# Reshaping a minibinder against a YlbF family regulator

The surface covered by this 63-residue minibinder lay mostly along the helices of its target, a YlbF family regulator. Leucine, isoleucine and valine side chains formed a long nonpolar strip, interspersed with serine and threonine and bordered by charged residues. The binder laid two helices, joined by an acidic loop, against it.

Target sequence: MLATVEIIELLDLTDELSDMINQSEQMINYIEKKKQLKEDEAAQKLIKAFEEKKQQYEEVQRFGRYHPDYRQITKETRLLKRDVDMLDAVAKFKIAERELQMLLDDISEKIAHSVSKQIMVPRDGALFTDVGCGHGGSCGCNAS

Starting binder sequence: PSAEEVSILIALLLRLVASVYLKPRADDDDDDDDDFRRIMRRWERKLRQIAEQAWREAEEEEQ

Structure prediction before any mutation:
Amino acid sequence: MLATVEIIELLDLTDELSDMINQSEQMINYIEKKKQLKEDEAAQKLIKAFEEKKQQYEEVQRFGRYHPDYRQITKETRLLKRDVDMLDAVAKFKIAERELQMLLDDISEKIAHSVSKQIMVPRDGALFTDVGCGHGGSCGCNAS
Amino acid sequence: PSAEEVSILIALLLRLVASVYLKPRADDDDDDDDDFRRIMRRWERKLRQIAEQAWREAEEEEQ
Repeated sequence: MLATVEIIELLDLTDELSDMINQSEQMINYIEKKKQLKEDEAAQKLIKAFEEKKQQYEEVQRFGRYHPDYRQITKETRLLKRDVDMLDAVAKFKIAERELQMLLDDISEKIAHSVSKQIMVPRDGALFTDVGCGHGGSCGCNAS
Repeated sequence: PSAEEVSILIALLLRLVASVYLKPRADDDDDDDDDFRRIMRRWERKLRQIAEQAWREAEEEEQ
């Protein structure tokens, strides 16, 4: 058992790491882009429309492709999601979200290596460690 | 790593996730941020996997 002072020091270091993460550019940008997205009236209207269509899509998914409206609802949902994702405020938020996820994954990897080299930490599935960057086919990892 | 060290690691990792998760929500203007919750759950799951692998290594060293 570690001494009480050593445990307090470890807790303080853990809290310092938490503060560094919350003060990171990735976290600040995430919060800023989330706020800008929430304040974007046009984006919020389209997001609400997408959420309503997504509920219809989930009902269709339960009945499978034999549902009379399967193809129509699936197509409409996909197009609406693309329209949402193409909005400037949404696109900027998705980038900020991805960058925050990458920061957290980097921290997890460093923690794992500090504990043991044999510990494997999948970044979103071990198969996609490098491929996971830019998930939509537009990968910035190679452009760095 | 020993079983004691792994237990301390688990506690520290859980504290880390909780501390990061709670600080952005302290403003409390919008407490329905499902996107942030999803990011934090994914990160916690990865940290838990690290702890589980460390625990297995500690058990193997005791053989």

All structures and effects on binding described here were computed by a predictive model, not measured. Each variant was built from and compared with the baseline, the best design up to that point. Residues belong to the binder unless labelled as the target's.

## E4Q/L16A/K23N/I50V

In the first helix, L16 rested against target T14, L17 and S18, K23 formed a salt bridge with target D19, and E4 grazed the target's N-terminus. In the second, I50 met target S108, A112 and V121. The variant was a far poorer predicted binder. A16 scarcely reached the target, V50 kept only target A112, and N23 hydrogen-bonded to target N22. Shortening two nonpolar side chains probably left the interface underfilled.

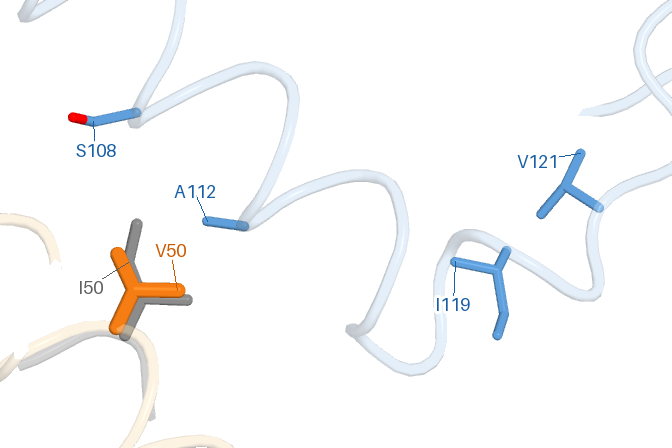
I50V with target S108, A112, I119 and V121, showing the old side chain in gray, the new in orange and target residues in blue. The close-ups each come from a single predicted structure, whose polar contacts are dashed; a bond that most other predictions lack is treated as absent in the text.

## S19T/F36M/M40G

F36, early in the second helix, nestled among target M27, Y30 and L100, whereas S19 and M40 made only glancing contacts. Replacing them was predicted to destabilize the complex greatly. T19 leaned on target S18, but M36 retained only target Y30 and G40 had no lasting contact. Methionine may have filled the ring's space poorly, and glycine may have loosened the helix.

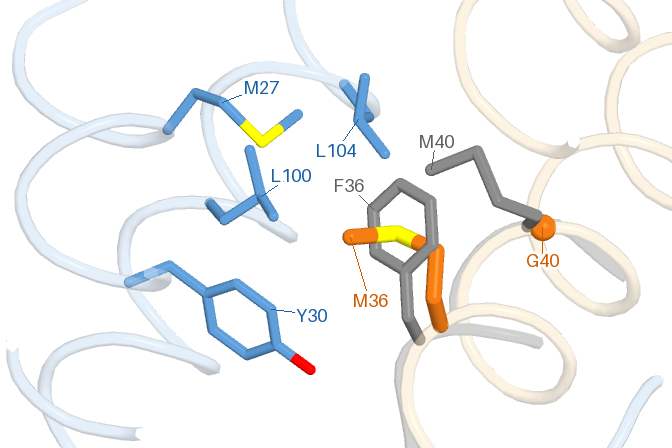
F36M/M40G beside target M27, Y30, L100 and L104.

## K23G/D34E/W43F

W43, in the second helix, lay against target I21 and L104 and hydrogen-bonded to target S108 and the backbone of target L104. K23 paired with target D19, while D34 had no steady partner. These substitutions were predicted to boost binding, and the variant became the baseline. F43 settled against target L104 and I107, G23 gave up the salt bridge, and E34 remained free. The smaller, wholly nonpolar ring plausibly suited this aliphatic patch, although its contribution was not isolated.

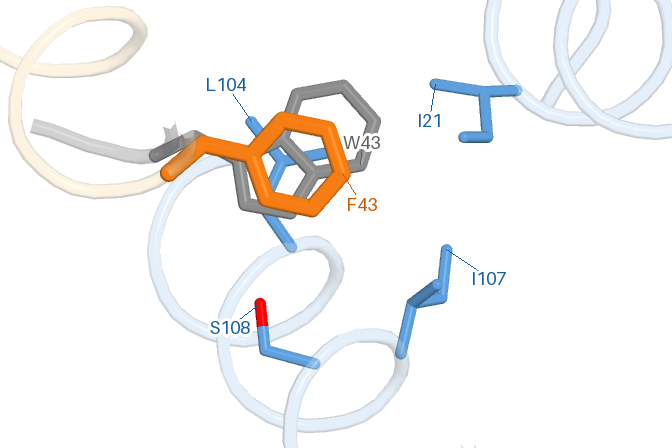
W43F among target I21, L104, I107 and S108.

## L9R/L12F/R42F/F43E

L9 touched target V115, L12 covered target L10 and L11, and F43 met target L104 and I107. R42 lay along target Q101 and formed a salt bridge with target D105. Predicted binding diminished sharply. The binder could no longer be placed reliably, so its new contacts were unknown. A likely cause was the introduction of charges at positions 9 and 43, where burial would strip away their water without offering a compensating partner.

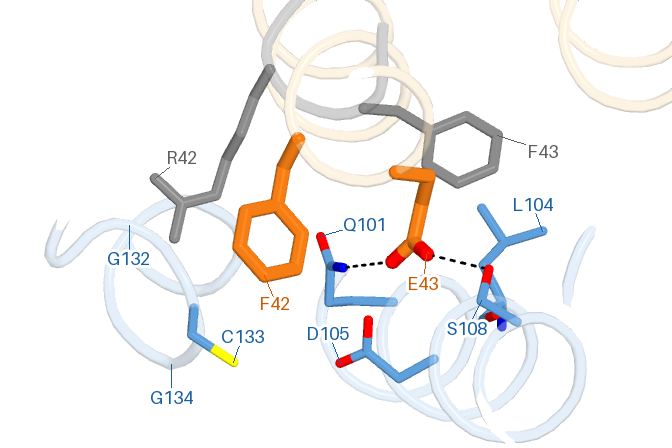
R42F/F43E near target Q101, L104, D105 and S108.

## E4Q/I8D/L16A

E4 and I8 skimmed the target near its N-terminus, and L16 pressed against target L17 and S18. This combination was predicted to destabilize the complex severely. The binder moved, A16 met target T14 instead, and Q4 and D8 lacked partners. E5 also came close to the like charge of target E6. A second large loss involving L16A suggested that leucine's bulk helped seat the first helix.

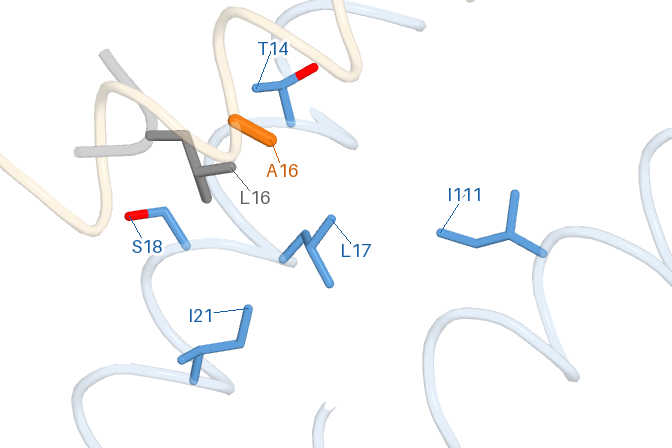
L16A with target T14, L17, S18, I21 and I111.

## I8L/S19G/D27L/D29V

I8 brushed target L2 and L10, and S19 made a backbone hydrogen bond with target N22. D27, ending the first helix, had no regular contact, and D29 in the loop just reached target K38. The result was a better predicted binder, and all four substitutions were carried forward. L8 now rested on target I7 and G19 kept the hydrogen bond, while L27 and V29 found no steady partners. Closer packing at position 8 may have helped, as may shedding negative charge near an acidic target.

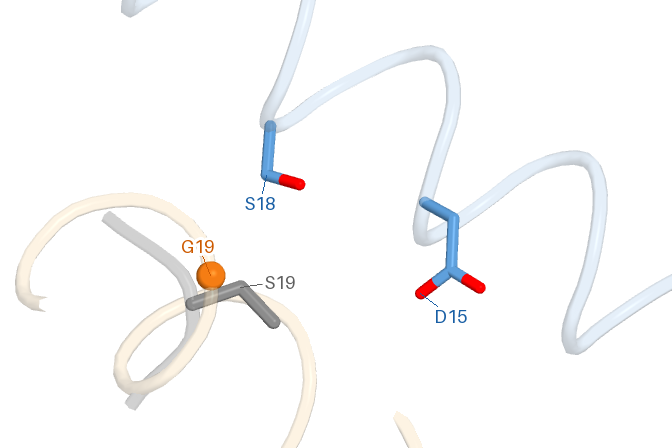
S19G opposite target D15 and S18.

## V20F/I39V/R42Y

V20 sat against target S18 and I21, I39 against target E97 and L100, and R42 against target Q101 and D105. Predicted binding was essentially unchanged, so the baseline stood. F20 reached target I21, M27 and L104, V39 added target Y30, and Y42 hydrogen-bonded to target D105 and the backbone of target D124. However, F36 lost target L100 and F43 lost target I107, so gains and losses may have cancelled.

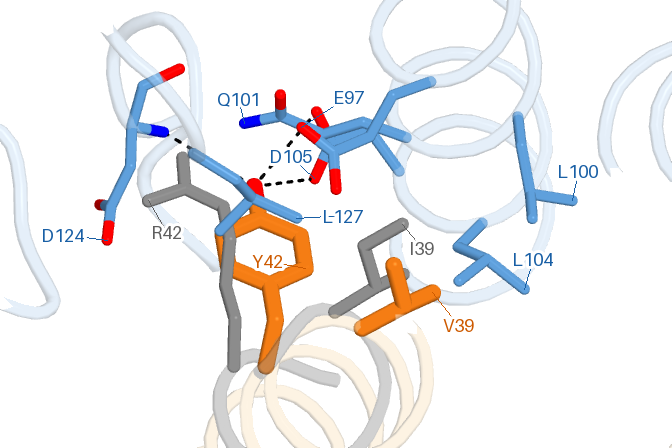
I39V/R42Y near target E97, L100, Q101, D105, D124 and L127.

## D28G/D30E/D35S/K46N

In the loop, D28 was free and D30 paired with target K38. D35 formed a salt bridge with target K34 and touched target F93, but sat near the negative charge of target E97. K46 lay across target D105 and S108. The variant was neither a better nor a poorer predicted binder and was set aside. S35 hydrogen-bonded to target Y30 and E97, and N46 to target D105, perhaps offsetting the salt bridges lost at positions 30 and 35.

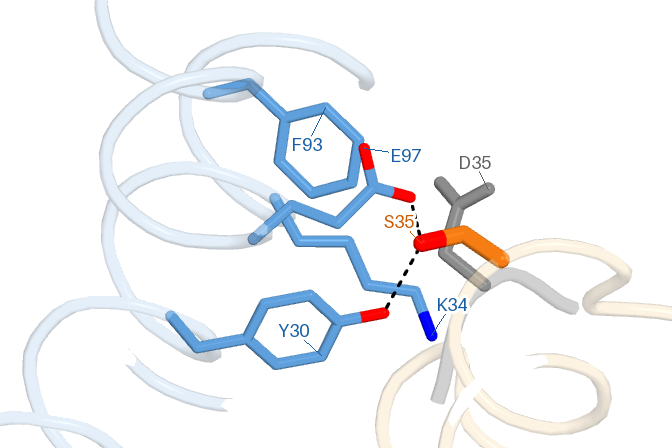
D35S among target Y30, K34, F93 and E97.

## E4A/R38Q/L47I

E4 grazed target M1, R38 paired with target E97, and L47 rested on target S108. Substituting them left the predicted stability of the complex about the same, and the baseline was retained. A4 and Q38 made no lasting contacts, and I47 only skimmed target S108 and I111. The salt bridge from R38 therefore seemed dispensable, as solvent-exposed ion pairs often are.

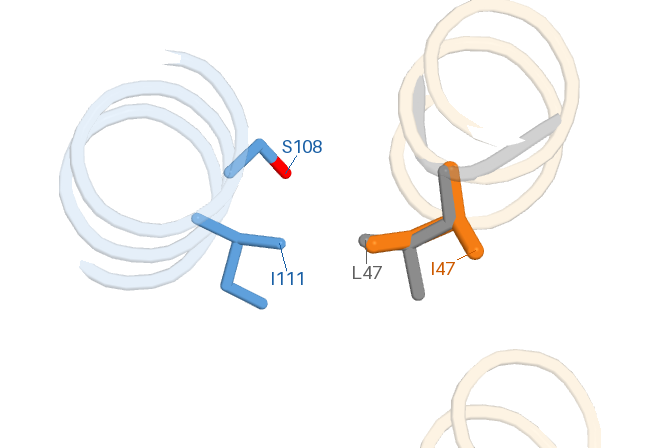
L47I beside target S108 and I111.

## L13Y/R15I/L16K

Midway along the first helix, L13 met target I111 and L16 met target L17 and S18. R15 stretched over target L11 and T14 to pair with target D15. The substitutions were predicted to diminish binding greatly. In the repositioned binder, Y13 lay on target L11 and T14, I15 and K16 were disengaged, and L9 and L12 lost their packing partners. The cost of burying lysine, together with the lost salt bridge, may have displaced the helix.

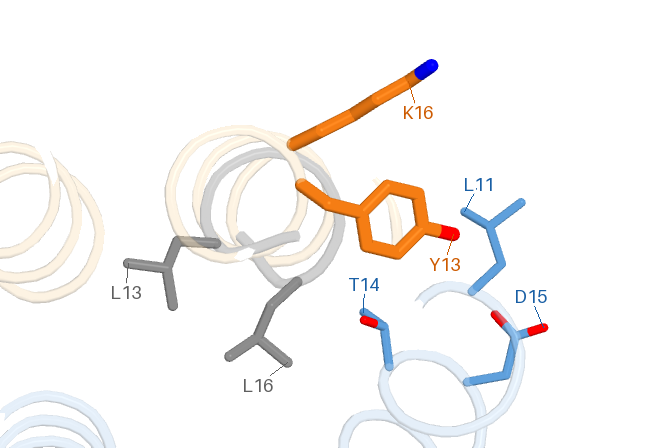
L13Y/L16K near target L11, T14 and D15, with the old binder superimposed on the new pose.

## V20A/A26L/D35G/R38L

V20 contacted target S18 and I21, A26 brushed target I31, and D35 and R38 formed salt bridges with target K34 and E97, respectively. A much poorer predicted binder resulted. A20 kept only target I21, G35 made faint contacts, and neither leucine engaged the target. Because other substitutions at positions 35 and 38 had been tolerated, reduced packing at position 20 or glycine's flexibility in the second helix seemed likelier causes.

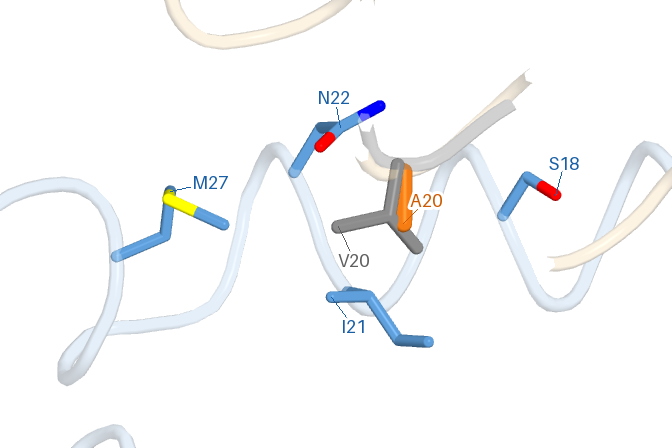
V20A with target S18, I21, N22 and M27.

## R15Y/G23A/A26Q/F43Y

R15 spanned target L11, T14 and D15, and F43 fitted against target L104, I107 and S108. G23 and A26 lightly touched target N22 and I31, respectively. The complex was predicted to be strongly destabilized. Y15 touched target T14 and D15 without a salt bridge, and Y43 retained only target L104. A23 met target N22, while Q26 was free. The lost ion pair could have been responsible, as could a hydroxyl group in the nonpolar site around position 43.

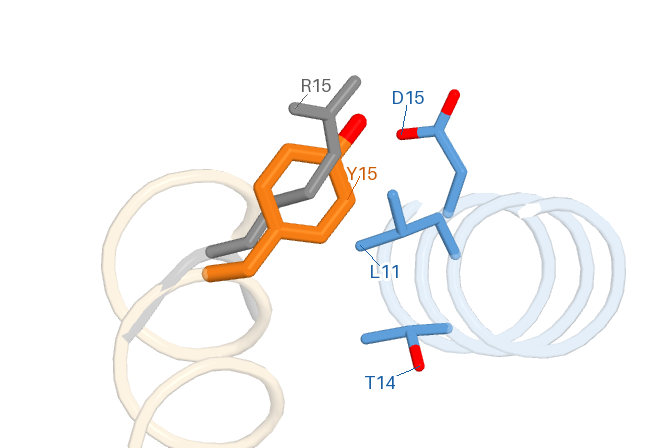
R15Y alongside target L11, T14 and D15.

## V29A/D35V/L47I

V29 had no steady partner, D35 sat among target K34, F93 and E97, and L47 touched target S108. Little change in binding was predicted, and the variant was not adopted. A29 stayed free, I47 again made only light contact, and V35 fitted against target Y30, F93 and E97. Position 35 apparently did not need a charge, since packing on the neighboring rings could stand in for it.

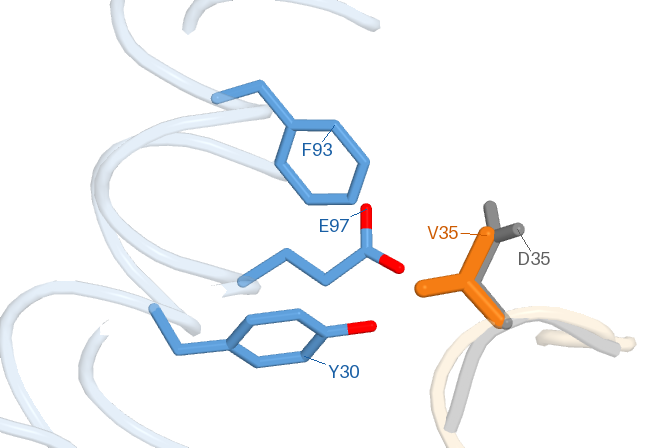
D35V near target Y30, F93 and E97, with the old binder overlaid on the new pose.

## E4K/L12V/L13F/F36Q

L12 covered target L10 and L11, L13 met target I111, and F36 lay among target M27, Y30 and L100; E4 just reached target M1. This variant was a poorer predicted binder. K4 was free, V12 exchanged target L11 for target T14, and F13 kept target I111. Q36 preserved the backbone hydrogen bond with target Y30 but none of the ring's packing. As with F36M, removing the ring probably contributed to the loss.

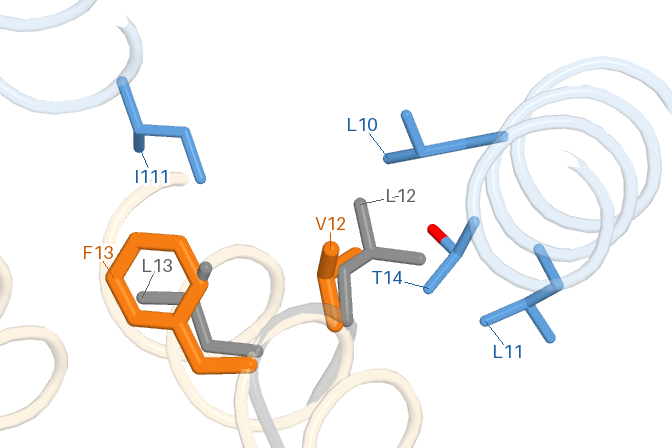
L12V/L13F against target L10, L11, T14 and I111.

## E4D/L13M/R42E/L47R

On the second helix, R42 paired with target D105 and L47 rested on target S108. On the first, L13 met target I111 and E4 grazed target M1. The changes were predicted to diminish binding steeply. The binder shifted, with M13 still on target I111 but D4 and R47 unengaged and E42 only brushing target Q101. Glutamate was probably repelled by target D105, and arginine may have been too long and polar for the leucine's site.

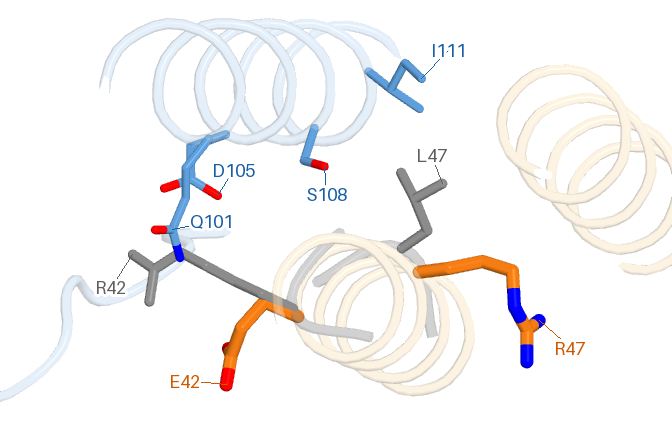
R42E/L47R near target Q101, D105, S108 and I111.

## P1M/P24A/D35S

Neither the terminal P1 nor P24 in the first helix had a steady contact in the baseline. D35 still paired with target K34 while lying close to target E97. The substitutions were predicted to stabilize the complex and were kept. S35 hydrogen-bonded to target E97 and stayed against target F93. M1 and A24 made only light contacts, but L27 now reached target N22 and I31. Relief of charge repulsion and removal of a helix-distorting proline may both have helped; D35S had earlier appeared in a neutral variant, so it could not take sole credit.

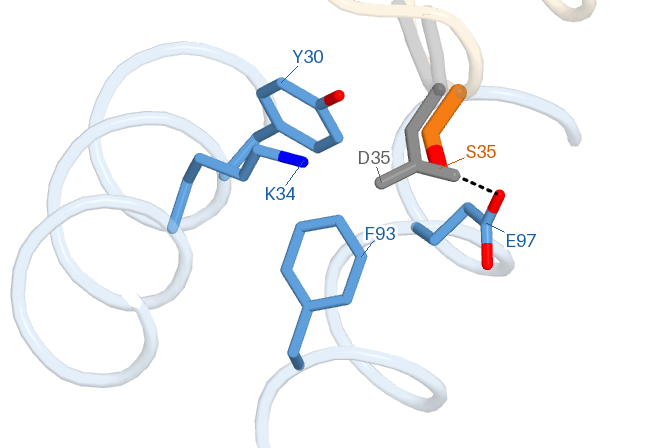
D35S with target Y30, K34, F93 and E97.

## L16Q/V20A/G23K/R38L

L16 and V20 together covered target L17, S18 and I21, G23 skimmed target N22, and R38 paired with target E97. Against the new baseline, this was a far poorer predicted binder. The binder slid, leaving Q16 on target T14, A20 hardly reaching target S18, and K23 and L38 without partners. L9 and R15 lost packing too. Once more, removing nonpolar bulk at positions 16 and 20 appeared to unseat the first helix.

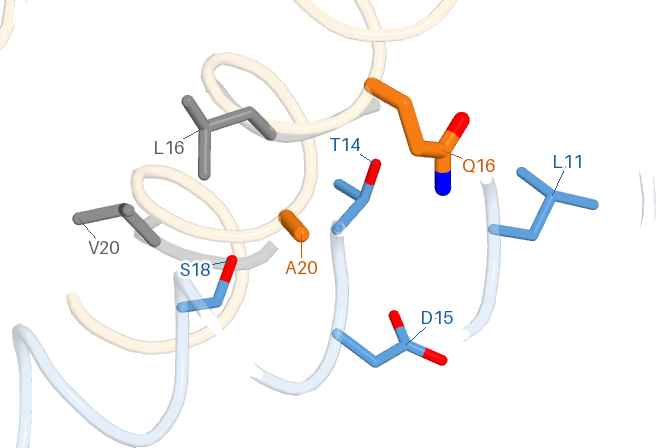
L16Q/V20A near target L11, T14, D15 and S18, with the old binder superimposed on the new pose.

## The final design and what the target favored

The best design combined K23G/D34E/W43F, I8L/S19G/D27L/D29V and P1M/P24A/D35S. It was a far better predicted binder than the starting design, and its interface was modelled with confidence.

Final binder sequence: MSAEEVSLLIALLLRLVAGVYLGARALDVDDDDESFRRIMRRFERKLRQIAEQAWREAEEEEQ

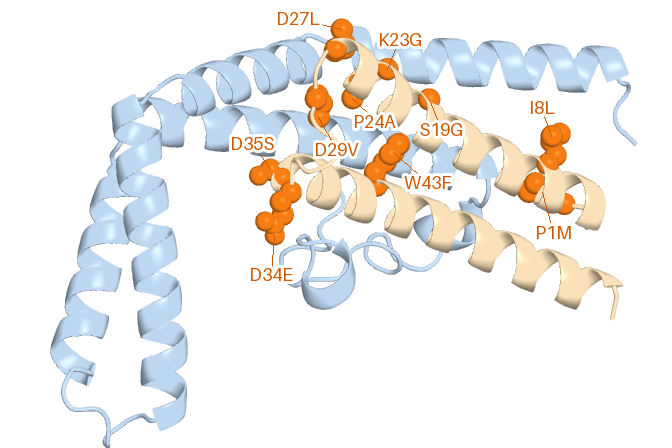
The final complex, with the target in pale blue, the binder in pale orange and side chains that differ from the start as orange spheres.

Because substitutions always came in groups, preferences at single positions remained inferences. Above all, the predictions favored a continuous nonpolar face on the first helix: leucines at positions 8, 9, 12, 13 and 16, and at least valine's bulk at position 20. These covered the target's helical surface from I7 to I21, along with target I111 and V115. On the second helix, they favored phenylalanine at position 36, against target M27, Y30 and L100, and at position 43, against target L104 and I107, supported by aliphatic side chains at positions 39, 47 and 50.

At the polar margins, the favored design paired R15 with target D15 and R42 with target D105, although a hydrogen-bonding tyrosine was tolerated at position 42. It also placed an uncharged serine at position 35, beside target E97, and had no proline at position 24. The loop and positions 4, 38 and 46 allowed some variation. The predictions argued against shrinking L16 or V20, removing the ring of F36, adding a hydroxyl to F43, putting glycine in the second helix, facing target D105 with an acid, or introducing charge into the nonpolar face.